# Changing a nanobody against a release factor 3 domain protein

The target is peptide chain release factor 3 C-terminal domain-containing protein.

Target sequence: MPSFSPELFAYLKSTDPSQYKNFKKGVSELQEEGAVQILQSLDESKRDPILAAVGQLQFEVVQYRLQEEYGVETRLEPLGFSLARWVVEGWDALEKAGRLFNTVVVKDRWDAPVLLFKNQWNLEQVAGDCPDLKLSAIAIPPSL

Starting nanobody, numbered sequentially rather than by an antibody scheme: EVQLVESGGGLVQAGGSLRLSCVASGIPIYLLKLAWYRQPPGNERDWVATIRRDKIEYADSVKGRFTVSRDNAKNTLYLQMNSLEPEDTATYYCWDDRRKIWGQGTLVTVSS

The predicted pose of the binder on its target:
Amino acid sequence: MPSFSPELFAYLKSTDPSQYKNFKKGVSELQEEGAVQILQSLDESKRDPILAAVGQLQFEVVQYRLQEEYGVETRLEPLGFSLARWVVEGWDALEKAGRLFNTVVVKDRWDAPVLLFKNQWNLEQVAGDCPDLKLSAIAIPPSL
Amino acid sequence: EVQLVESGGGLVQAGGSLRLSCVASGIPIYLLKLAWYRQPPGNERDWVATIRRDKIEYADSVKGRFTVSRDNAKNTLYLQMNSLEPEDTATYYCWDDRRKIWGQGTLVTVSS
């Protein structure tokens, strides 16, 4: 599955709670195809998947396919982030680094830590503050 | 920079329940590897439970009776203690495993 460095983020919400099972199925299958990257909030009150995309068209394609292939109408709730970085050495390295200002920690499909940044300046500040924290612009699939 | 403050201790009768809290400051709690320890009067500190991200482990002596949870919005770790026995009497401590920091402790007394 090709990896990409996402620059747009939004919660994806089903508009009809009765369709939630089809919604989860559709999101999972589209993710398996590589049509979209999915991130998950660490906040238990925010269970909706986070779509991560390179551009608005990817969001539109996902919503269209969920409607046409799974019968699920959705809406997007945009997030105010423009960059994502995977923490190469995982949760231990992130826990060791401690507080990272102006970032949000989420996780990917493999339970790997991902940092969301508002902009390039925010990323550069964090990189300067934590020079030992190794970051990747793309997902890091687990070893086979 | 991490600080841990426990609360919720008190006197409770055997068979009762009590919930302890540990408020963390300085770092979001979901980034901490935290544990509960307890120190019975005149004894060593004994491990009770550990939580790191989604993984929770319990000492055999408390499995099924104690439950650990977090409230990320309040940056607080909880220890729900049910079916309390007199041997659960101890000062309970919150511990940050990575930074080797103890809280001040909260006393739990279980009477028969």

All structures and outcomes here come from computational predictions, not from measurements.

## Trial 1: G26P/Y30F/R52K/R99T

What happens when G26P/Y30F/R52K/R99T alters all three of the binder's CDR loops?

Prediction: The modelled interaction gets weaker, so the starting design remains the baseline. Proline restricts the CDR1 backbone and CDR3 loses a positive charge, but neither design has a reliable pose from which to explain the result.

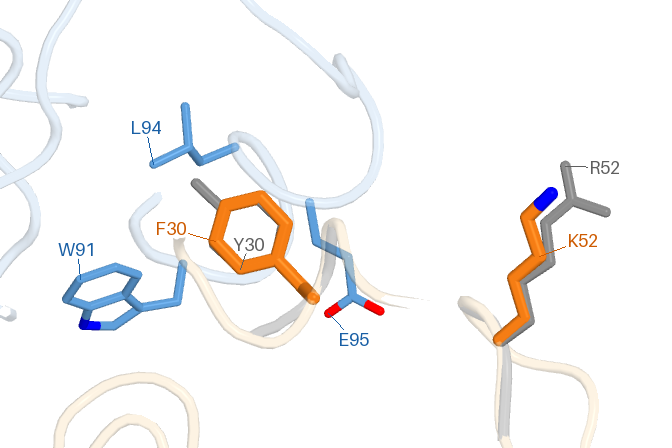
Y30F/R52K near target W91, L94 and E95, with the old binder laid onto the new pose, old side chains gray, new ones orange and target residues blue. Only one of the repeated predictions is pictured each time, with dashes for its possible hydrogen bonds; a bond that most other predictions lack is treated as absent in the text.

## Trial 2: I27T/L31I/R53W/R99D

How does the starting design respond to I27T/L31I/R53W/R99D?

Prediction: The variant is predicted to bind worse and is dropped. Alongside the CDR1 changes, one arginine becomes aromatic in CDR2 and another becomes acidic in CDR3. The binder's placement stays uncertain, so no contact can be blamed.

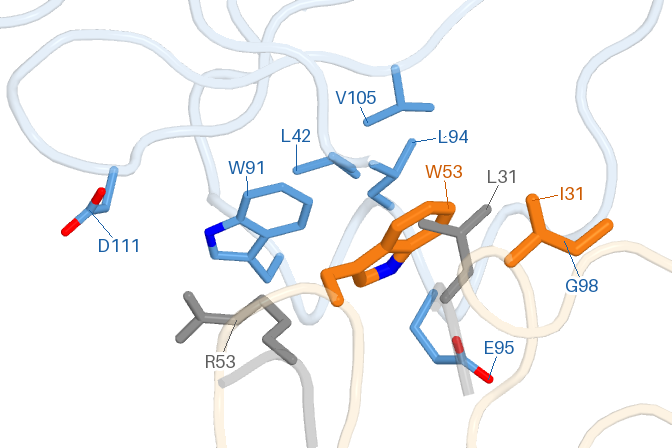
R53W/L31I with target residues including W91, L94, V105 and D111.

## Trial 3: Y30F/R53K

What does the conservative pair Y30F/R53K do?

Prediction: It is expected to hurt, and the baseline stands. CDR1 loses a hydroxyl, while CDR2 keeps its charge on a different side chain. Without a dependable pose, the cause is unclear.

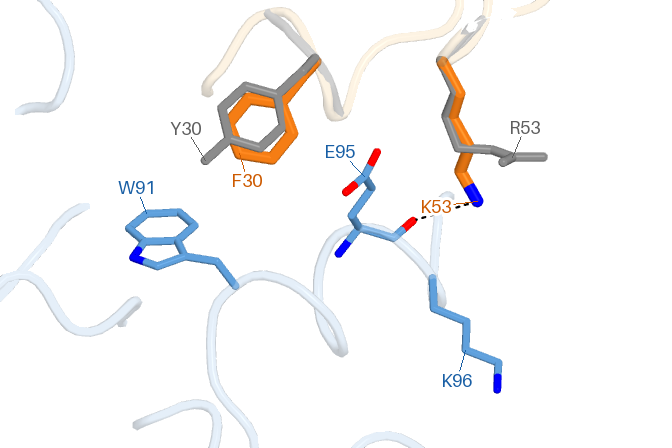
R53K/Y30F near target W91, E95 and K96, with the old binder laid onto the new pose.

## Trial 4: Y30M

What is the effect of Y30M alone?

Prediction: The modelled interaction stays about the same, and the change is not kept. Flexible methionine replaces an aromatic side chain in CDR1, but the model still cannot place the binder with confidence.

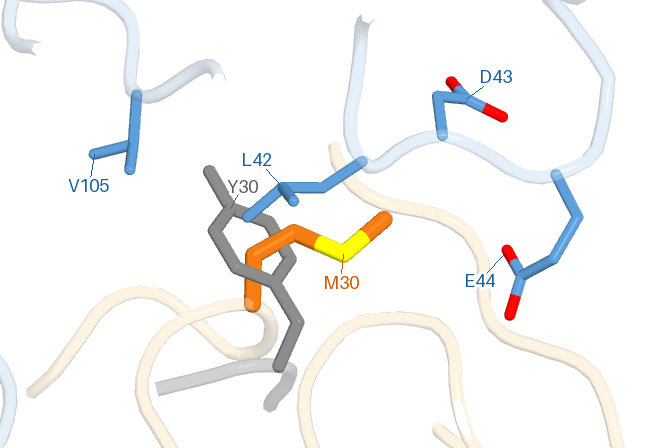
Y30M beside target L42, D43, E44 and V105.

## Trial 5: G26W/R98E

How does G26W/R98E compare with the starting design?

Prediction: It is inferior by the score and is set aside. CDR1 gains a bulky ring and a CDR3 charge is reversed, with no trustworthy structure to show which matters.

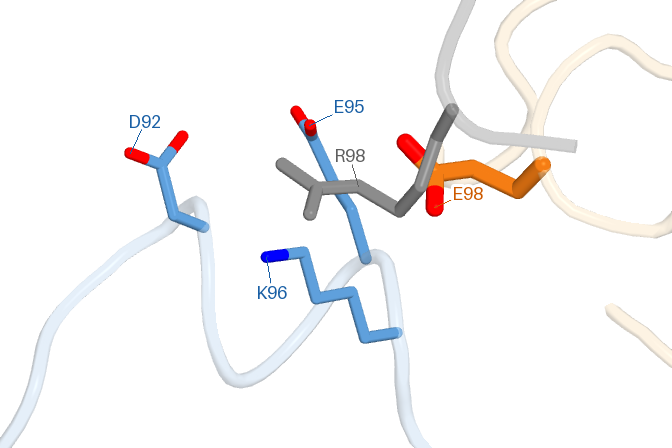
R98E beside target D92, E95 and K96.

## Trial 6: P28D/L32S

What follows from P28D/L32S in CDR1?

Prediction: The modelled interaction gets stronger, and this design becomes the baseline. The binder now has a credible pose, with D28 grazing target loop residues G98 and R99, and S32 lightly touching E95 on a target helix.

Polar side chains may suit these charged surroundings, and removing proline may let the loop adjust. The contacts are faint, however, and neither change is tested alone.

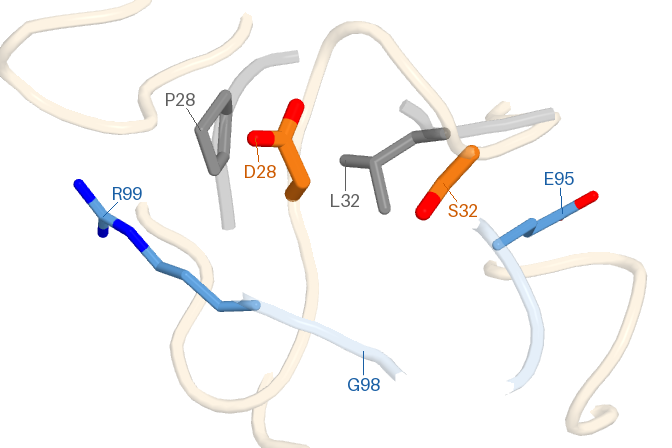
P28D/L32S with target E95, G98 and R99.

## Trial 7: I27N/D28L

With P28D/L32S in place, what does I27N/D28L do?

Prediction: The design is far less likely to bind, by the model, and is discarded. Binder I27 and D28 only brush target G98 and R99 in the baseline, yet replacing them leaves the pose uncertain. Reversing their hydrophobic and polar pattern may disturb the shape of CDR1.

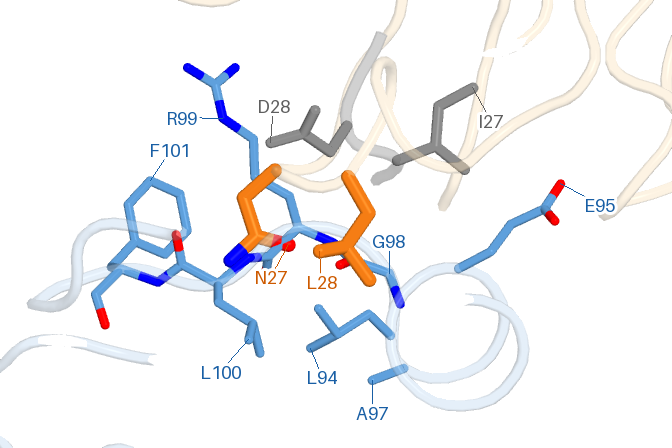
I27N/D28L laid onto the earlier design's pose, near target G98, R99, L100 and their neighbors.

## Trial 8: I27V/D28G

How do the same positions respond to I27V/D28G?

Prediction: The modelled interaction gets much weaker, so I27 and D28 stay. Their light contact with target G98 and R99 again gives way to an unreliable pose. Keeping position 27 hydrophobic is evidently not enough here, though either the shorter valine or the flexible glycine could be responsible.

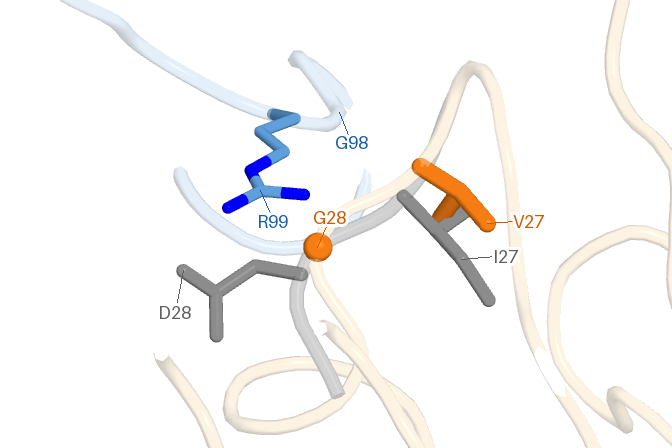
I27V/D28G laid onto the earlier design's pose, beside target G98 and R99.

## Trial 9: R98L

What comes of the single CDR3 change R98L?

Prediction: The design is predicted to bind better, and R98L joins the baseline. Binder R98 forms salt bridges with target D92 and E95 and rests against E95 and K96, whereas leucine keeps only the packing against E95.

Elsewhere, binder D28 gains a backbone-to-backbone hydrogen bond with target G98, packing against R99 and a hydrogen bond to the L100 backbone. Binder L31, K33 and N75 lose contacts with target W91, E95 and R99, respectively. Closer seating of D28 may outweigh the losses, since exposed salt bridges often contribute little.

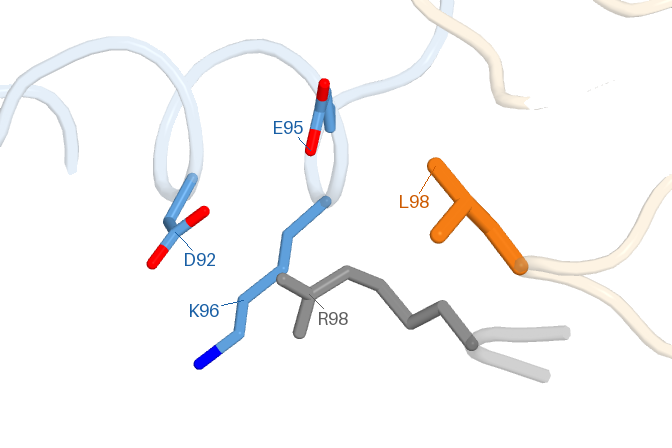
R98L with target D92, E95 and K96.

## Trial 10: I27S/D54R/L98N/R99Q

Where does I27S/D54R/L98N/R99Q take the design?

Prediction: It is far inferior by the score, and the baseline holds. Before the changes, binder I27 skims the target loop, D54 forms a salt bridge with target K107, L98 lies against target E95, and binder R99 hydrogen-bonds to the E95 backbone. Afterward, no pose is dependable. Arginine at 54 might repel target K107, although it could also suit nearby D111, and the four effects cannot be separated.

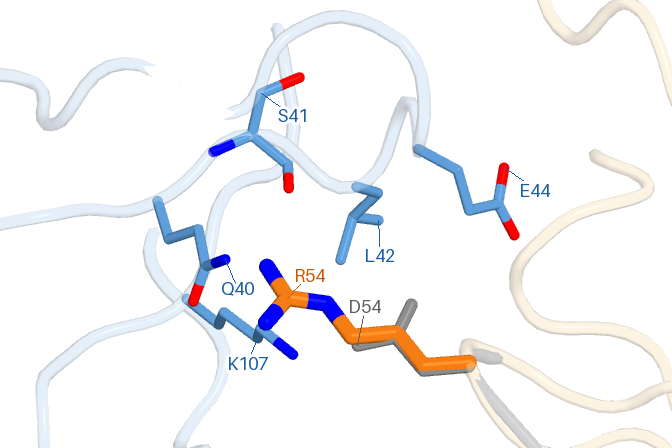
D54R laid onto the earlier design's pose, with target residues including L42, E44 and K107.

## Trial 11: L31F/R52K

What does L31F/R52K do across CDR1 and CDR2?

Prediction: Binding is expected to be about unchanged, and the pair is not adopted. Binder L31 contacts target L94, G98, R99 and L100, while the larger F31 lies against W91, L94, E95 and V105. K52 preserves arginine's salt bridges with target D92 and E95.

Binder Y30 gains packing against target W91, K33 a backbone hydrogen bond to E95, and R53 a salt bridge with D111. Binder D28, however, loses its hold on the target loop, so gains and losses may cancel.

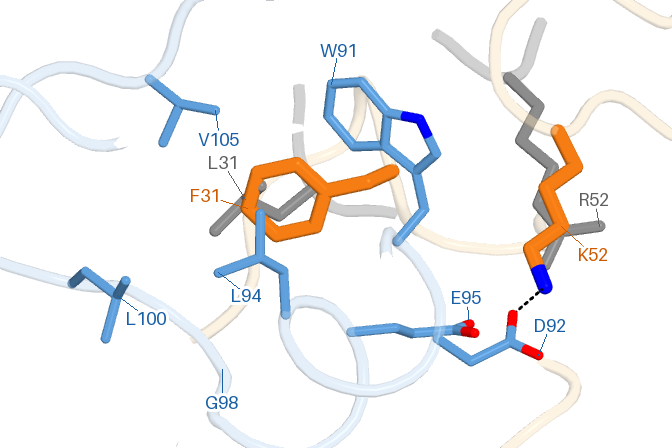
L31F/R52K among target residues including W91, D92, L94, E95 and V105.

## Trial 12: G26Y/I27D

How does G26Y/I27D at the start of CDR1 fare?

Prediction: It is expected to hurt greatly and is not carried forward. In the baseline, binder G26 just reaches target R99, and I27 grazes G98 and R99. The variant cannot be placed reliably. Although aspartate could in principle pair with target R99, the loop may depend on glycine's flexibility or isoleucine's hydrophobic bulk.

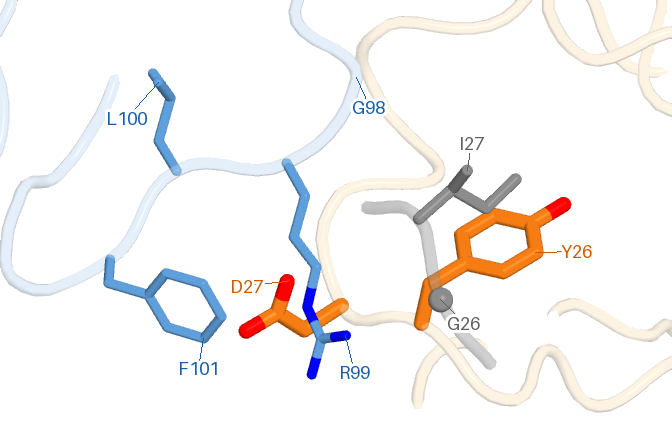
G26Y/I27D laid onto the earlier design's pose, near target G98, R99, L100 and F101.

## Trial 13: I29V/Y30M/L31F/R52K

What happens when I29V/Y30M accompanies L31F/R52K?

Prediction: The design is far superior by the score, and all four changes enter the baseline. Binder position 29 has no lasting target contact before or after. Y30 lies against target L42 and V105, while M30 keeps only L42. F31 trades leucine's loop contacts for target W91, E95 and V105, retaining L94, and K52 maintains the salt bridges with D92 and E95.

The pose shifts. Binder G26 gains a backbone-to-backbone hydrogen bond with target R99, S32 settles against E95, and K33 makes a backbone hydrogen bond to E95. Binder D28 gives up its hydrogen bonds and packing with the target loop.

Since L31F/R52K alone is about neutral, adding I29V/Y30M makes the difference in this setting, perhaps by letting CDR1 reseat around the phenylalanine. Their separate shares are unknown, and Y30M alone does little in the starting design.

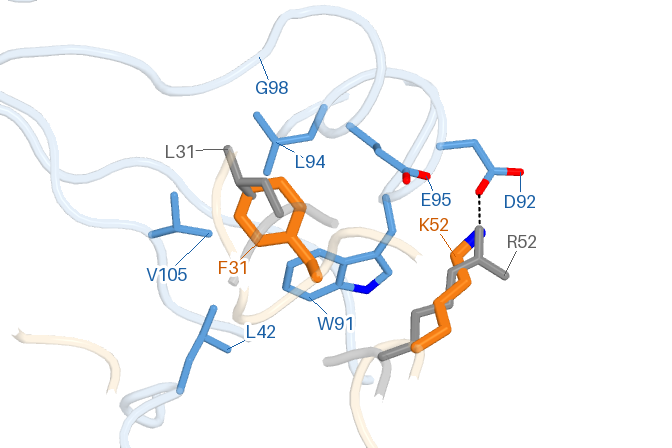
L31F/R52K with target residues including L42, W91, D92, E95 and V105.

## Trial 14: R99S

What is the effect of R99S in the binder's CDR3?

Prediction: The variant is predicted to bind far worse, so arginine stays. Binder R99 hydrogen-bonds to the backbone of target E95 and K96, whereas the short serine makes no consistent contact.

The G26, S32 and K33 contacts gained in the previous trial also disappear. New contacts from binder D28, M30 and D54 to target R99, D43 and K107, respectively, do not compensate. This isolated change suggests that arginine's reach to the end of the target helix steadies the wider interface.

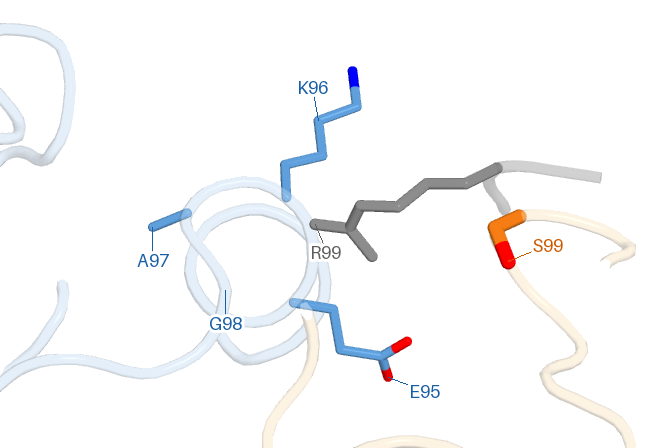
R99S beside target E95, K96, A97 and G98.

## Trial 15: I27L/F31Y/S32T/D96S

How does I27L/F31Y/S32T/D96S compare with the baseline?

Prediction: It is much less likely to bind, by the model, and the baseline is retained. Locally the changes look mild. Binder L27 still brushes target R99, T32 still meets E95, and Y31 keeps the ring's packing while adding a hydrogen bond to the G98 backbone. D96S removes a negative charge near target E95 and leaves no steady contact.

However, binder L98 loses its packing against target E95, and binder R99 loses its hydrogen bonds to the E95 and K96 backbone. This loosening of CDR3 plausibly explains the drop, but cannot be assigned to one change.

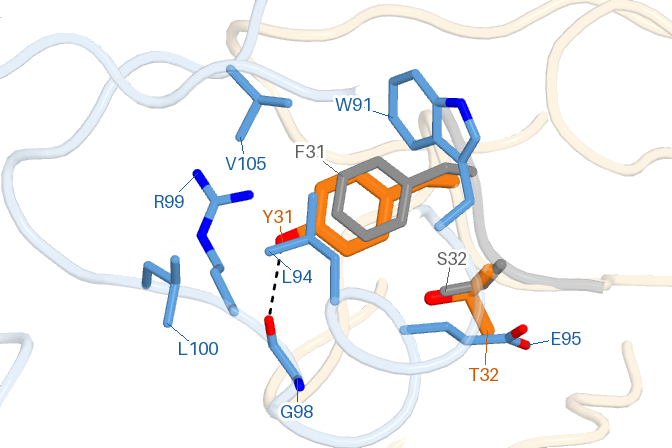
F31Y/S32T with target residues including W91, L94, E95, G98 and V105.

## What this target wants from a binder

The best design comes from trial 13 and carries P28D/I29V/Y30M/L31F/L32S/R52K/R98L. It has a confidently modelled interface and is predicted to bind far better than the start.

Final sequence: EVQLVESGGGLVQAGGSLRLSCVASGIDVMFSKLAWYRQPPGNERDWVATIKRDKIEYADSVKGRFTVSRDNAKNTLYLQMNSLEPEDTATYYCWDDLRKIWGQGTLVTVSS

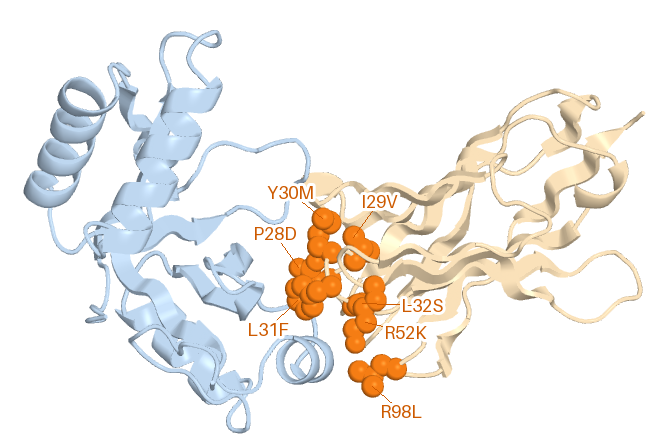
The whole final complex, with the target pale blue, the binder pale orange and side chains that differ from the start as orange spheres.

The predictions favor a binder whose three loops converge on the target helix around E95. In CDR1, aromatic F31 covers target W91, L94, E95 and V105, hydrophobic M30 meets L42, and small S32 fits against E95. Binder G26 and K33 add backbone hydrogen bonds. In CDR3, leucine is preferred to arginine at 98, while position 99 favors arginine, a long hydrogen-bond donor that reaches the target backbone.

Positive side chains meet the target's acids: binder K52 pairs with D92 and E95, R53 with D111, and framework R70 with E44. Framework N72 and N75 also touch target D43 and R99, though no trial tests the framework.

The predictions argue most directly against shortening binder R99 to serine. They also disfavor every tested combination that replaces G26, I27 or D28, without isolating those positions. An extra hydrogen bond or the removal of a like charge is not expected to help if CDR3 loses its hold on the helix.